# Design review: a nanobody against an RraB domain protein

The target is a regulator of ribonuclease activity B (RraB) domain-containing protein from Actinomycetes, and the sequence used here may be a single domain of it. All structures and outcomes below are computational predictions, and none comes from an experiment.

Target sequence: MGIFRRHKTATFDTGHAGDDQLLTQLSKESDLGAPRHWVHYLYFADEADARAAAAVVQAAGWELQRVDESAAGGPEWVVIAERNGAITSPEAVHDARVFFEDVARRWPGGDYDGWEASM

Starting nanobody (VHH): QVQLVESGGGLVQPGGSLRLSCAASGFNFKRRAMNWVRQPPGKGLEWVSGITLSDGTTTYADSVEGRFTIIRDNDKKMVYLQMTSLKTEDTAVYYCARESPAHKEFGIEAIDVEGQGTQVTVSS

Predicted structure:
Amino acid sequence: MGIFRRHKTATFDTGHAGDDQLLTQLSKESDLGAPRHWVHYLYFADEADARAAAAVVQAAGWELQRVDESAAGGPEWVVIAERNGAITSPEAVHDARVFFEDVARRWPGGDYDGWEASM
Amino acid sequence: QVQLVESGGGLVQPGGSLRLSCAASGFNFKRRAMNWVRQPPGKGLEWVSGITLSDGTTTYADSVEGRFTIIRDNDKKMVYLQMTSLKTEDTAVYYCARESPAHKEFGIEAIDVEGQGTQVTVSS
């Protein structure tokens, strides 16, 4: 008589608990090795900062979906960076967070608001 | 994972009232303008109402202005649509939707439908 084999939920340790939770959720619903649309959100206090940050982001190989005033009606500007066909491995997610948090810190009020990915 | 869960629909008579609810999770709710859109039977999506974060500015389609009220609760991550003086042409599936973080206009083209919706039927 064999013991049941448990199906384990994947867990991750990227150094960021929120990213680990998103990776766990994504891995339940799709293969992390599958290419997907990957979107990142950064906020800045004004247009000049957002456009300067966007140039850094684009130079690093990200496409700029939008650089514009925040749709929520506040004074913030948003930089939306994206890749199509991205692999959202734990290493890629960690490296992206390090990069985007570094970009955000270059300007007072800069904030990396996280990421979303298609299934 | 982004989730928007609509509820509160039902069958009402013309002149009746309903309050729709939308529970949001998986994103920074405070940074997104929120909207209600609807799909009448056999028709495409139409925009109903929107609400911004910063000052709570609300907007409405002409067909519902004065009858519907959009409300948001940032602490509970909820959006509501209080509907009064309902008409048969208000019959539709209603969806709560996030506006793009960079879009300043309310309108169907700025909005992705992400939930299952809640059915409102106004019938004699």

Numbering runs sequentially along each chain and follows no antibody scheme. The target's site lies largely on strands that present Tyr41, Tyr43, Val78, Ile80, Arg66 and several acidic side chains, beside a loop running from Ser70 to Glu76. The nanobody meets it mainly through its binding loops, CDR1, CDR2 and CDR3. Each candidate is built on the best design so far and compared with it.

## CDR1, the acidic patch and target Arg66

The first candidate combines A33R and A102H. Binder Ala33 only grazes target Ala71 and Ala72, while binder Ala102 rests against target Arg66. The pair is predicted to strengthen binding and is carried forward. The new Arg33 packs against target Ala71, and His102 adds a hydrogen bond to target Arg66, although binder Arg32 loses its salt bridge to target Glu116. The longer side chains probably reach surface that alanine cannot, but neither can be credited alone.

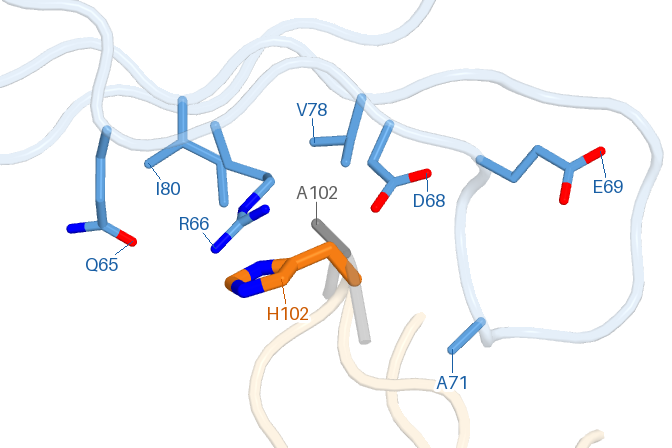
A102H near target Arg66 and Asp68, with the old side chain in gray, the new one in orange and target residues in blue. In every panel, a dashed line is a polar contact in that particular model; the text follows the consensus of the predictions, so the two can differ.

Next come R31Y and R33L. Binder Arg31 forms salt bridges with an acidic patch of target Glu76, Asp111 and Asp113 and lies against target Tyr43; binder Arg33 touches target Ala71. These swaps are predicted to destabilize the complex severely. No reliable binding geometry emerges, plausibly because tyrosine offers the clustered carboxylates no positive charge.

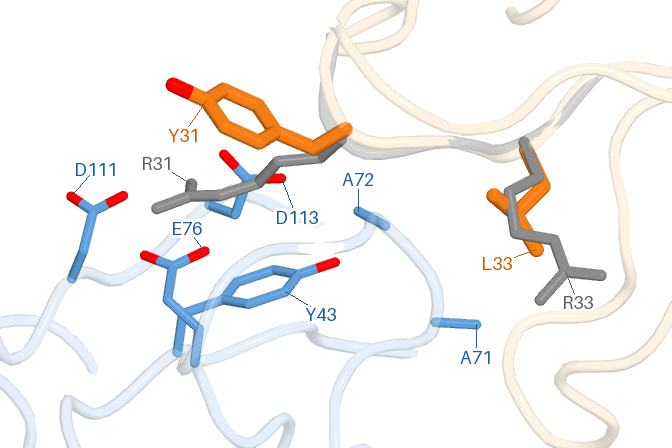
R31Y and R33L overlaid on the earlier pose, with target Ala71, Glu76, Asp111 and Asp113.

R31L with H102E replaces the same arginine and the histidine that hydrogen-bonds to target Arg66. Binding is predicted to weaken greatly, and the nanobody cannot be placed with confidence. Glutamate might in principle pair with Arg66, but target Asp68 is also nearby, and leucine would leave the acidic patch without its partner.

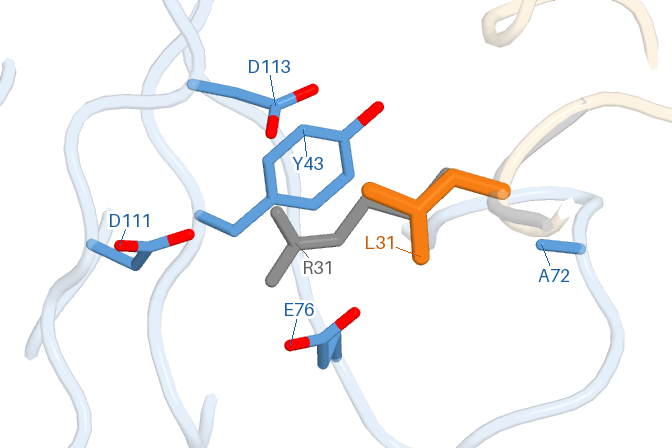
R31L overlaid on the earlier pose, with target Tyr43, Glu76, Asp111 and Asp113.

A broader candidate carries K30F, R31S, R32S and L53F. Beside Arg31 in the patch, binder Lys30 has no lasting contact and Arg32 brushes target Tyr41, Tyr43 and Glu116; binder Leu53 leans on target Ala72. The set is predicted to destabilize the complex markedly, leaving its arrangement uncertain. Removing so much positive charge opposite an acidic surface is a likely cause.

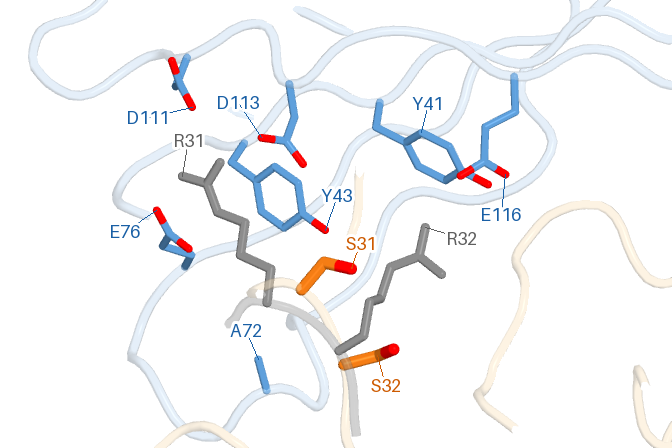
R31S and R32S overlaid on the earlier pose, with target Tyr43, Asp113 and Glu116.

R31Q and R33H put polar side chains in place of the arginines at the acidic patch and target Ala71. They are predicted to weaken binding sharply, with no dependable pose. Glutamine can donate hydrogen bonds but is neutral and shorter than arginine, so polarity alone may be insufficient here.

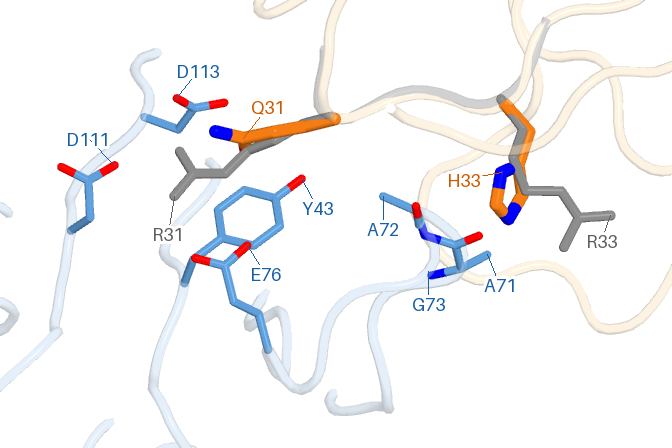
R31Q and R33H overlaid on the earlier pose, with target Ala71, Glu76 and Asp113.

Another candidate makes R32W, R33N, H102S and A110G. Binder Arg32 touches the target only lightly, Arg33 meets target Ala71, His102 bonds to target Arg66, and binder Ala110 has no regular partner. The combination is predicted to destabilize the complex. Trp32 settles against target Tyr41 and Asn33 hydrogen-bonds to the backbone of target Ala71, but Ser102 scarcely reaches Arg66. Binder Gln1, Val2 and Pro101 also lose their packing against target Met119, Glu116 and Ile80, respectively, suggesting that the local gains cost fit elsewhere.

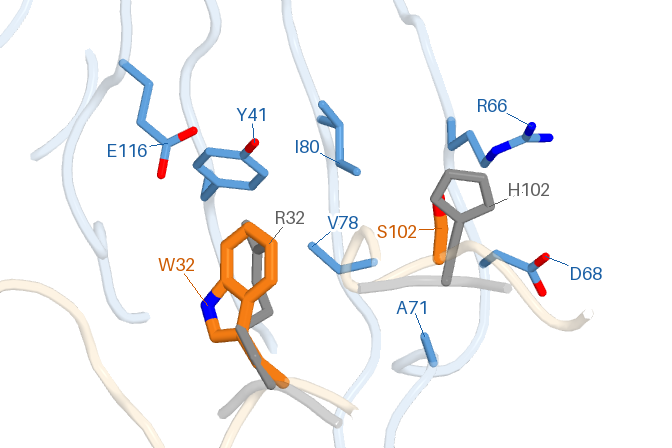
H102S and R32W with target Tyr41, Arg66, Ile80 and Glu116.

## CDR2, the loop around target Ala72 and neighboring contacts

N28H, R33A, L53G and S54Y are made together. Binder Asn28 hydrogen-bonds to target Asp113, Arg33 and Leu53 lie against target Ala71 and Ala72, and binder Ser54 makes no sustained contact. This candidate is predicted to stabilize the complex and becomes the best design so far.

Gly53 and Tyr54 both form backbone-to-backbone hydrogen bonds with target Ala72. The tyrosine also lies along target Ala72, Gly73 and Gly74 and hydrogen-bonds to Glu76, while binder Thr52 and Asp55 join the packing. His28 keeps the Asp113 contact, though binder His102 loses its hydrogen bond to target Arg66. Glycine may let the backbones approach so that the ring can cover a loop with almost no side chains, but no swap is tested separately.

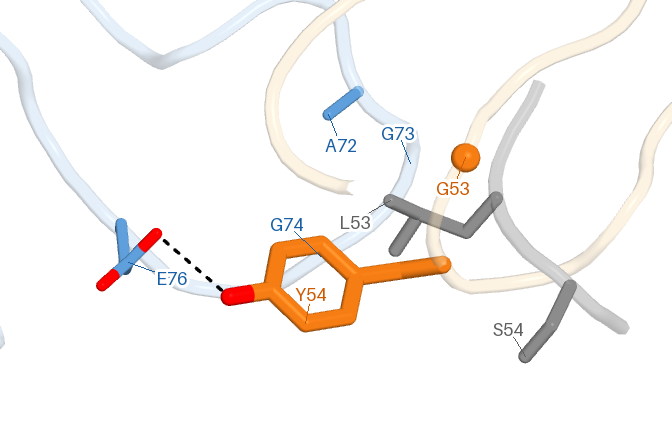
S54Y and L53G with target Ala72, Gly73, Gly74 and Glu76, the old binder overlaid on the new pose.

R32L, Y54T, D55S and H102E alter the binder's lightly engaged Arg32, its loop-covering Tyr54, Asp55 on target Gly73, and His102 on target Arg66. Binding is predicted to weaken drastically, and no trustworthy pose results even though binder Arg31 remains. Losing the aromatic cover or adding negative charge near target Asp68 could each contribute.

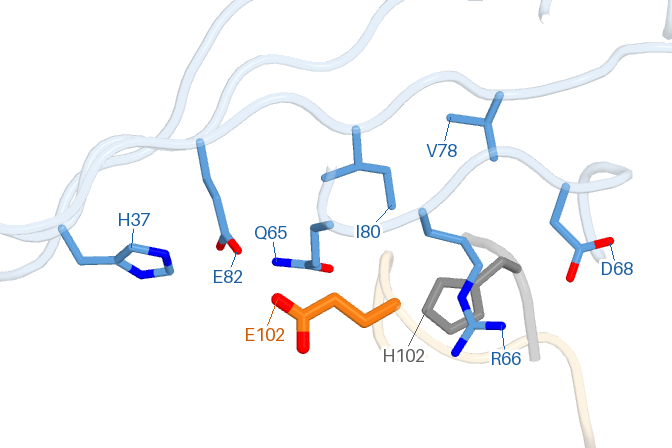
H102E overlaid on the earlier pose, with target Arg66, Asp68 and Glu82.

R31N and H102E change the binder residues facing the acidic patch and target Arg66. The pair is predicted to destabilize the complex greatly, and its geometry is unresolved. The added CDR2 contacts apparently cannot offset the loss of a positive charge together with the gain of a negative one.

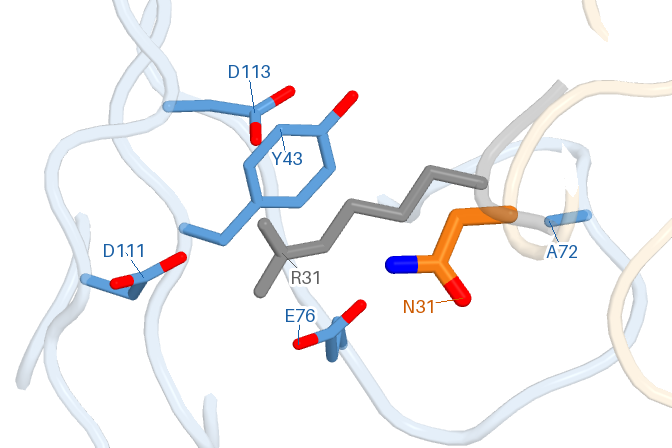
R31N overlaid on the earlier pose, with target Glu76, Asp111 and Asp113.

## CDR3 and the target's strands

In the candidate with H28N and P101E, the old histidine contacts target Asp113, while the proline sits against target Tyr41, Val78 and Ile80 and shares a backbone hydrogen bond with Ala71. These swaps are predicted to weaken binding. Asn28 keeps the hydrogen bond to Asp113, and Glu101 gains a salt bridge to target Arg66 and hydrogen bonds to target Tyr43 and Ser70. However, the packing against Val78 and Ile80 disappears. The new polar contacts probably do not repay that loss and the cost of taking a carboxylate out of water.

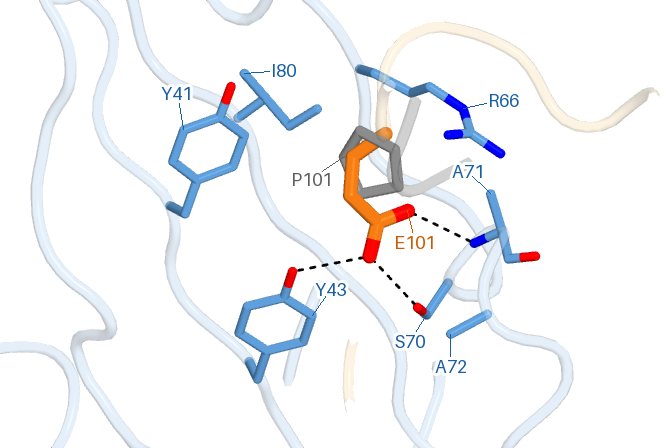
P101E with target Tyr41, Tyr43, Arg66, Ser70 and Ile80.

A33V and H102S replace an alanine that just reaches target Ala71 and a histidine resting on target Arg66. Together they are predicted to strengthen binding, and both enter the best design so far. Val33 packs against Ala71, while Ser102 stays against Arg66 and hydrogen-bonds to target Asp68. Binder His103 now meets target Glu69 and Ala71, and binder Lys104 trades its salt bridge with Glu69 for packing against Arg66. A closer fit seems likely, though serine made no such bond in the earlier candidate containing Trp32, so its value may depend on its neighbors.

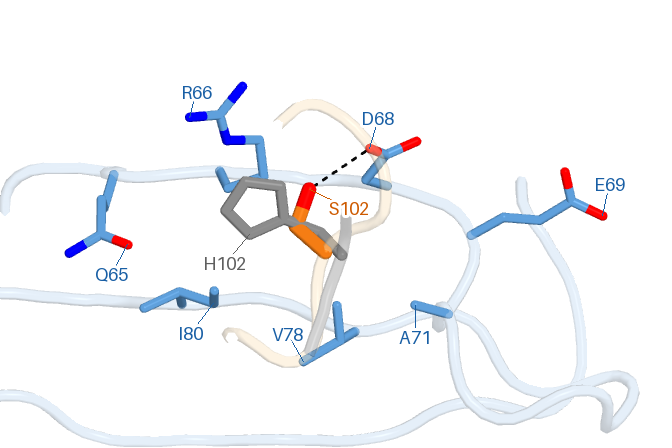
H102S with target Arg66, Asp68, Glu69 and Ala71.

## Contacts across the binding loops

R31Y, T52Q, Y54N and H103F span all the CDRs. Binder Arg31 occupies the acidic patch, Thr52 and Tyr54 cover the target's Ala72 loop, and His103 lies on target Glu69 and Ala71. The set is predicted to destabilize the complex severely. Its contacts cannot be assigned reliably, but removing both the charge at 31 and the ring at 54 is a plausible explanation.

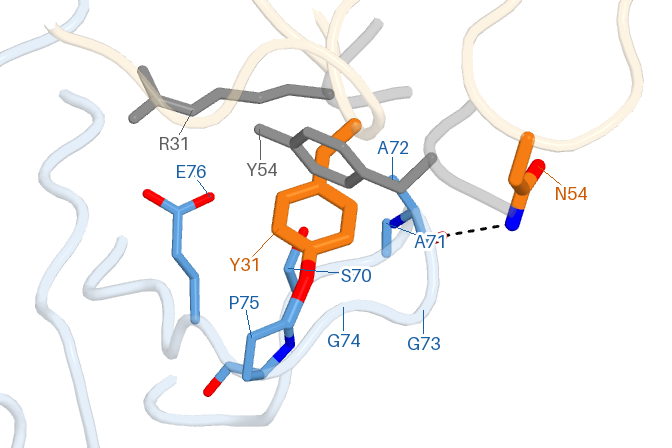
R31Y and Y54N with the target loop from Ser70 to Glu76.

R31L and K104W exchange the patch-binding arginine and a lysine close to the like-charged target Arg66. Binding is predicted to weaken steeply, without a credible pose. Any relief of repulsion at 104 seems too small to make up for the lost salt bridges.

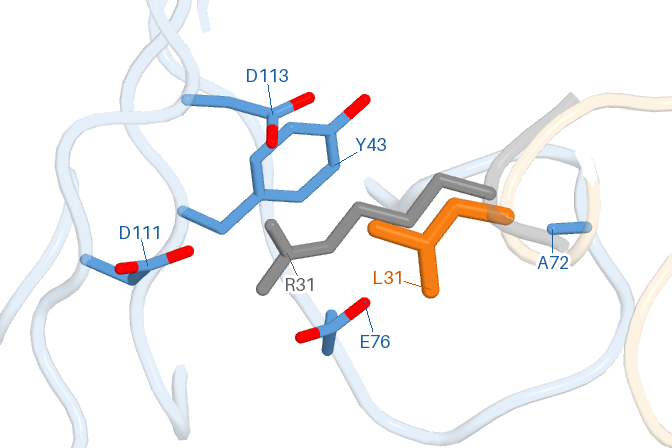
R31L overlaid on the earlier pose, beside target Tyr43, Glu76, Asp111 and Asp113.

T52W and K104Y introduce aromatic rings where threonine touches target Ala72 and lysine touches target Arg66. This pair is predicted to destabilize the complex. The nanobody shifts, with Trp52 covering target Ala72 and Gly73 and Tyr104 only skimming Arg66. Despite some added packing elsewhere, binder His28 leaves target Asp113, and binder Val33 moves from target Ala71 to Ala72. The extra bulk may push CDR1 out of its preferred position.

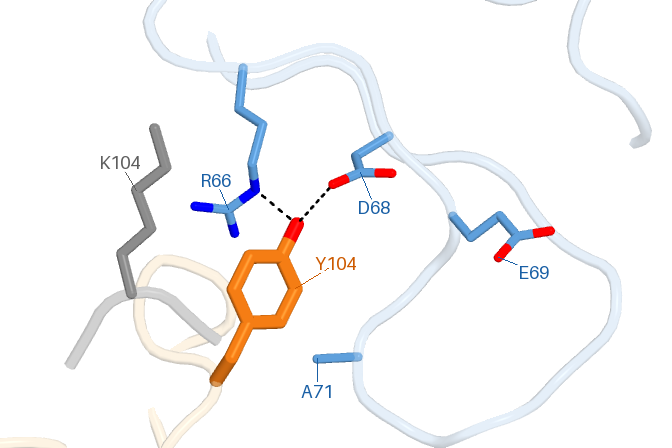
K104Y with target Arg66, Asp68 and Glu69, the old binder overlaid on the new pose.

R31E reverses the charge facing the acidic patch, and R32K conservatively replaces an arginine in glancing contact with target Tyr41, Tyr43, Ala72 and Glu116. The swaps are predicted to weaken binding greatly, and the nanobody has no well-defined placement. Repulsion between Glu31 and the target's carboxylates is the simplest interpretation.

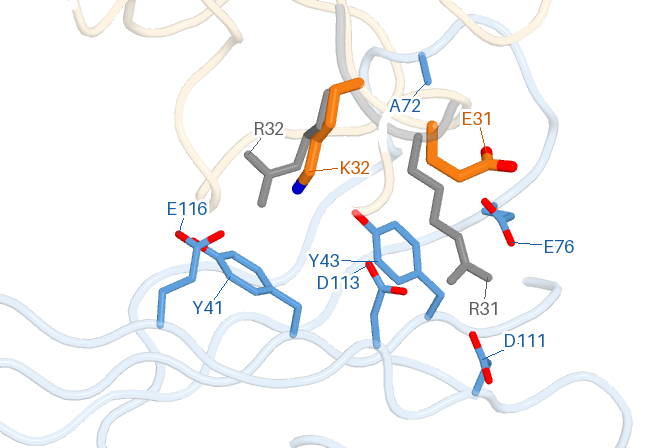
R31E and R32K overlaid on the earlier pose, with target Glu76, Asp111, Asp113 and Glu116.

R32W and H103S change that same lightly touching arginine and the histidine on target Glu69 and Ala71. They are predicted to destabilize the complex by a wide margin. Trp32 packs against target Tyr41, and Ser103 keeps the histidine's partners while adding a backbone hydrogen bond to Glu69. Meanwhile binder Pro101 loses target Val78, and binder Lys104 and Glu105 lose their packing and salt bridge, respectively, with target Arg66. Both candidates containing Trp32 disturb Pro101, suggesting that the ring crowds CDR3, although the contacts do not fully explain so large an effect.

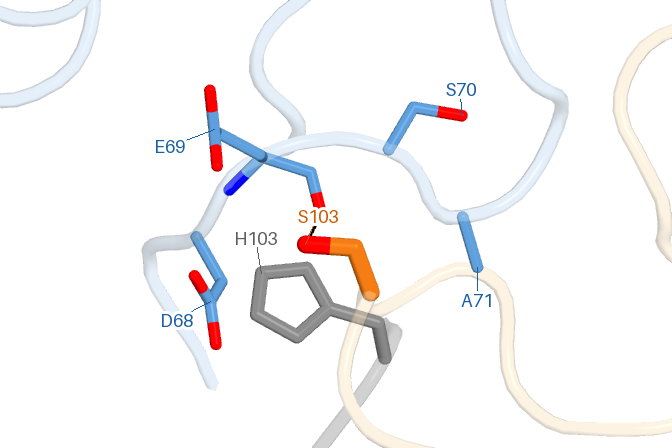
H103S with target Asp68, Glu69, Ser70 and Ala71.

R31F and T52M place hydrophobic side chains where arginine bridges the acidic patch and threonine meets target Ala72. Binding is predicted to weaken sharply, and no convincing pose is found. Phenylalanine might lie against target Tyr43, but it cannot replace the salt bridges, which probably matter more.

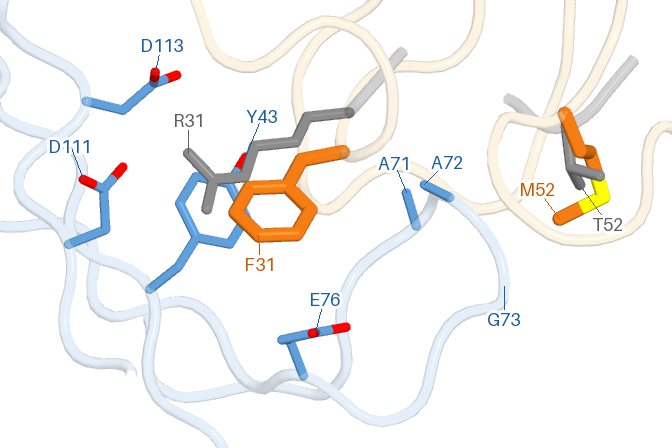
R31F and T52M with target Tyr43, Ala72, Glu76, Asp111 and Asp113.

## The interface as a whole

The best design overall is the candidate that added A33V and H102S. It differs from the start by N28H, A33V, L53G, S54Y and A102S, which together are predicted to strengthen binding greatly. Confidence in its modelled interface is moderate.

Final nanobody: QVQLVESGGGLVQPGGSLRLSCAASGFHFKRRVMNWVRQPPGKGLEWVSGITGYDGTTTYADSVEGRFTIIRDNDKKMVYLQMTSLKTEDTAVYYCARESPSHKEFGIEAIDVEGQGTQVTVSS

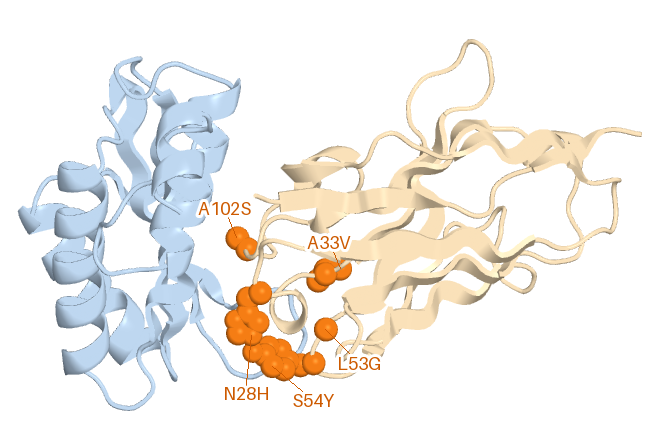
The whole final complex, with the target in pale blue, the binder in pale orange and side chains that differ from the start as orange spheres.

The predictions favor arginine at binder position 31, reaching target Glu76, Asp111 and Asp113. Every candidate lacking it is predicted to bind far more weakly, although each also carries another swap. Nearby, binder His28 hydrogen-bonds to target Asp113, as asparagine also can, and binder Arg98, which was never varied, pairs with target Glu116.

Against the target's Ala71 to Gly74 loop, the favored binder has compact residues at 33 and 52, glycine at 53 and a tyrosine at 54 that covers the loop and reaches target Glu76. In CDR3, the predictions favor nonpolar Pro101 against target Tyr41, Val78 and Ile80, and a small hydrogen-bond donor at 102 for target Asp68, with binder His103 on target Glu69 and binder Glu105 paired with target Arg66.

They argue against neutral or acidic residues at binder position 31, glutamate at 101 or 102, tryptophan at 32, and bulky rings at 52 and 104, though all of these were seen only in combinations. New contacts appear to help only when Arg31 and the packing around Pro101 stay in place.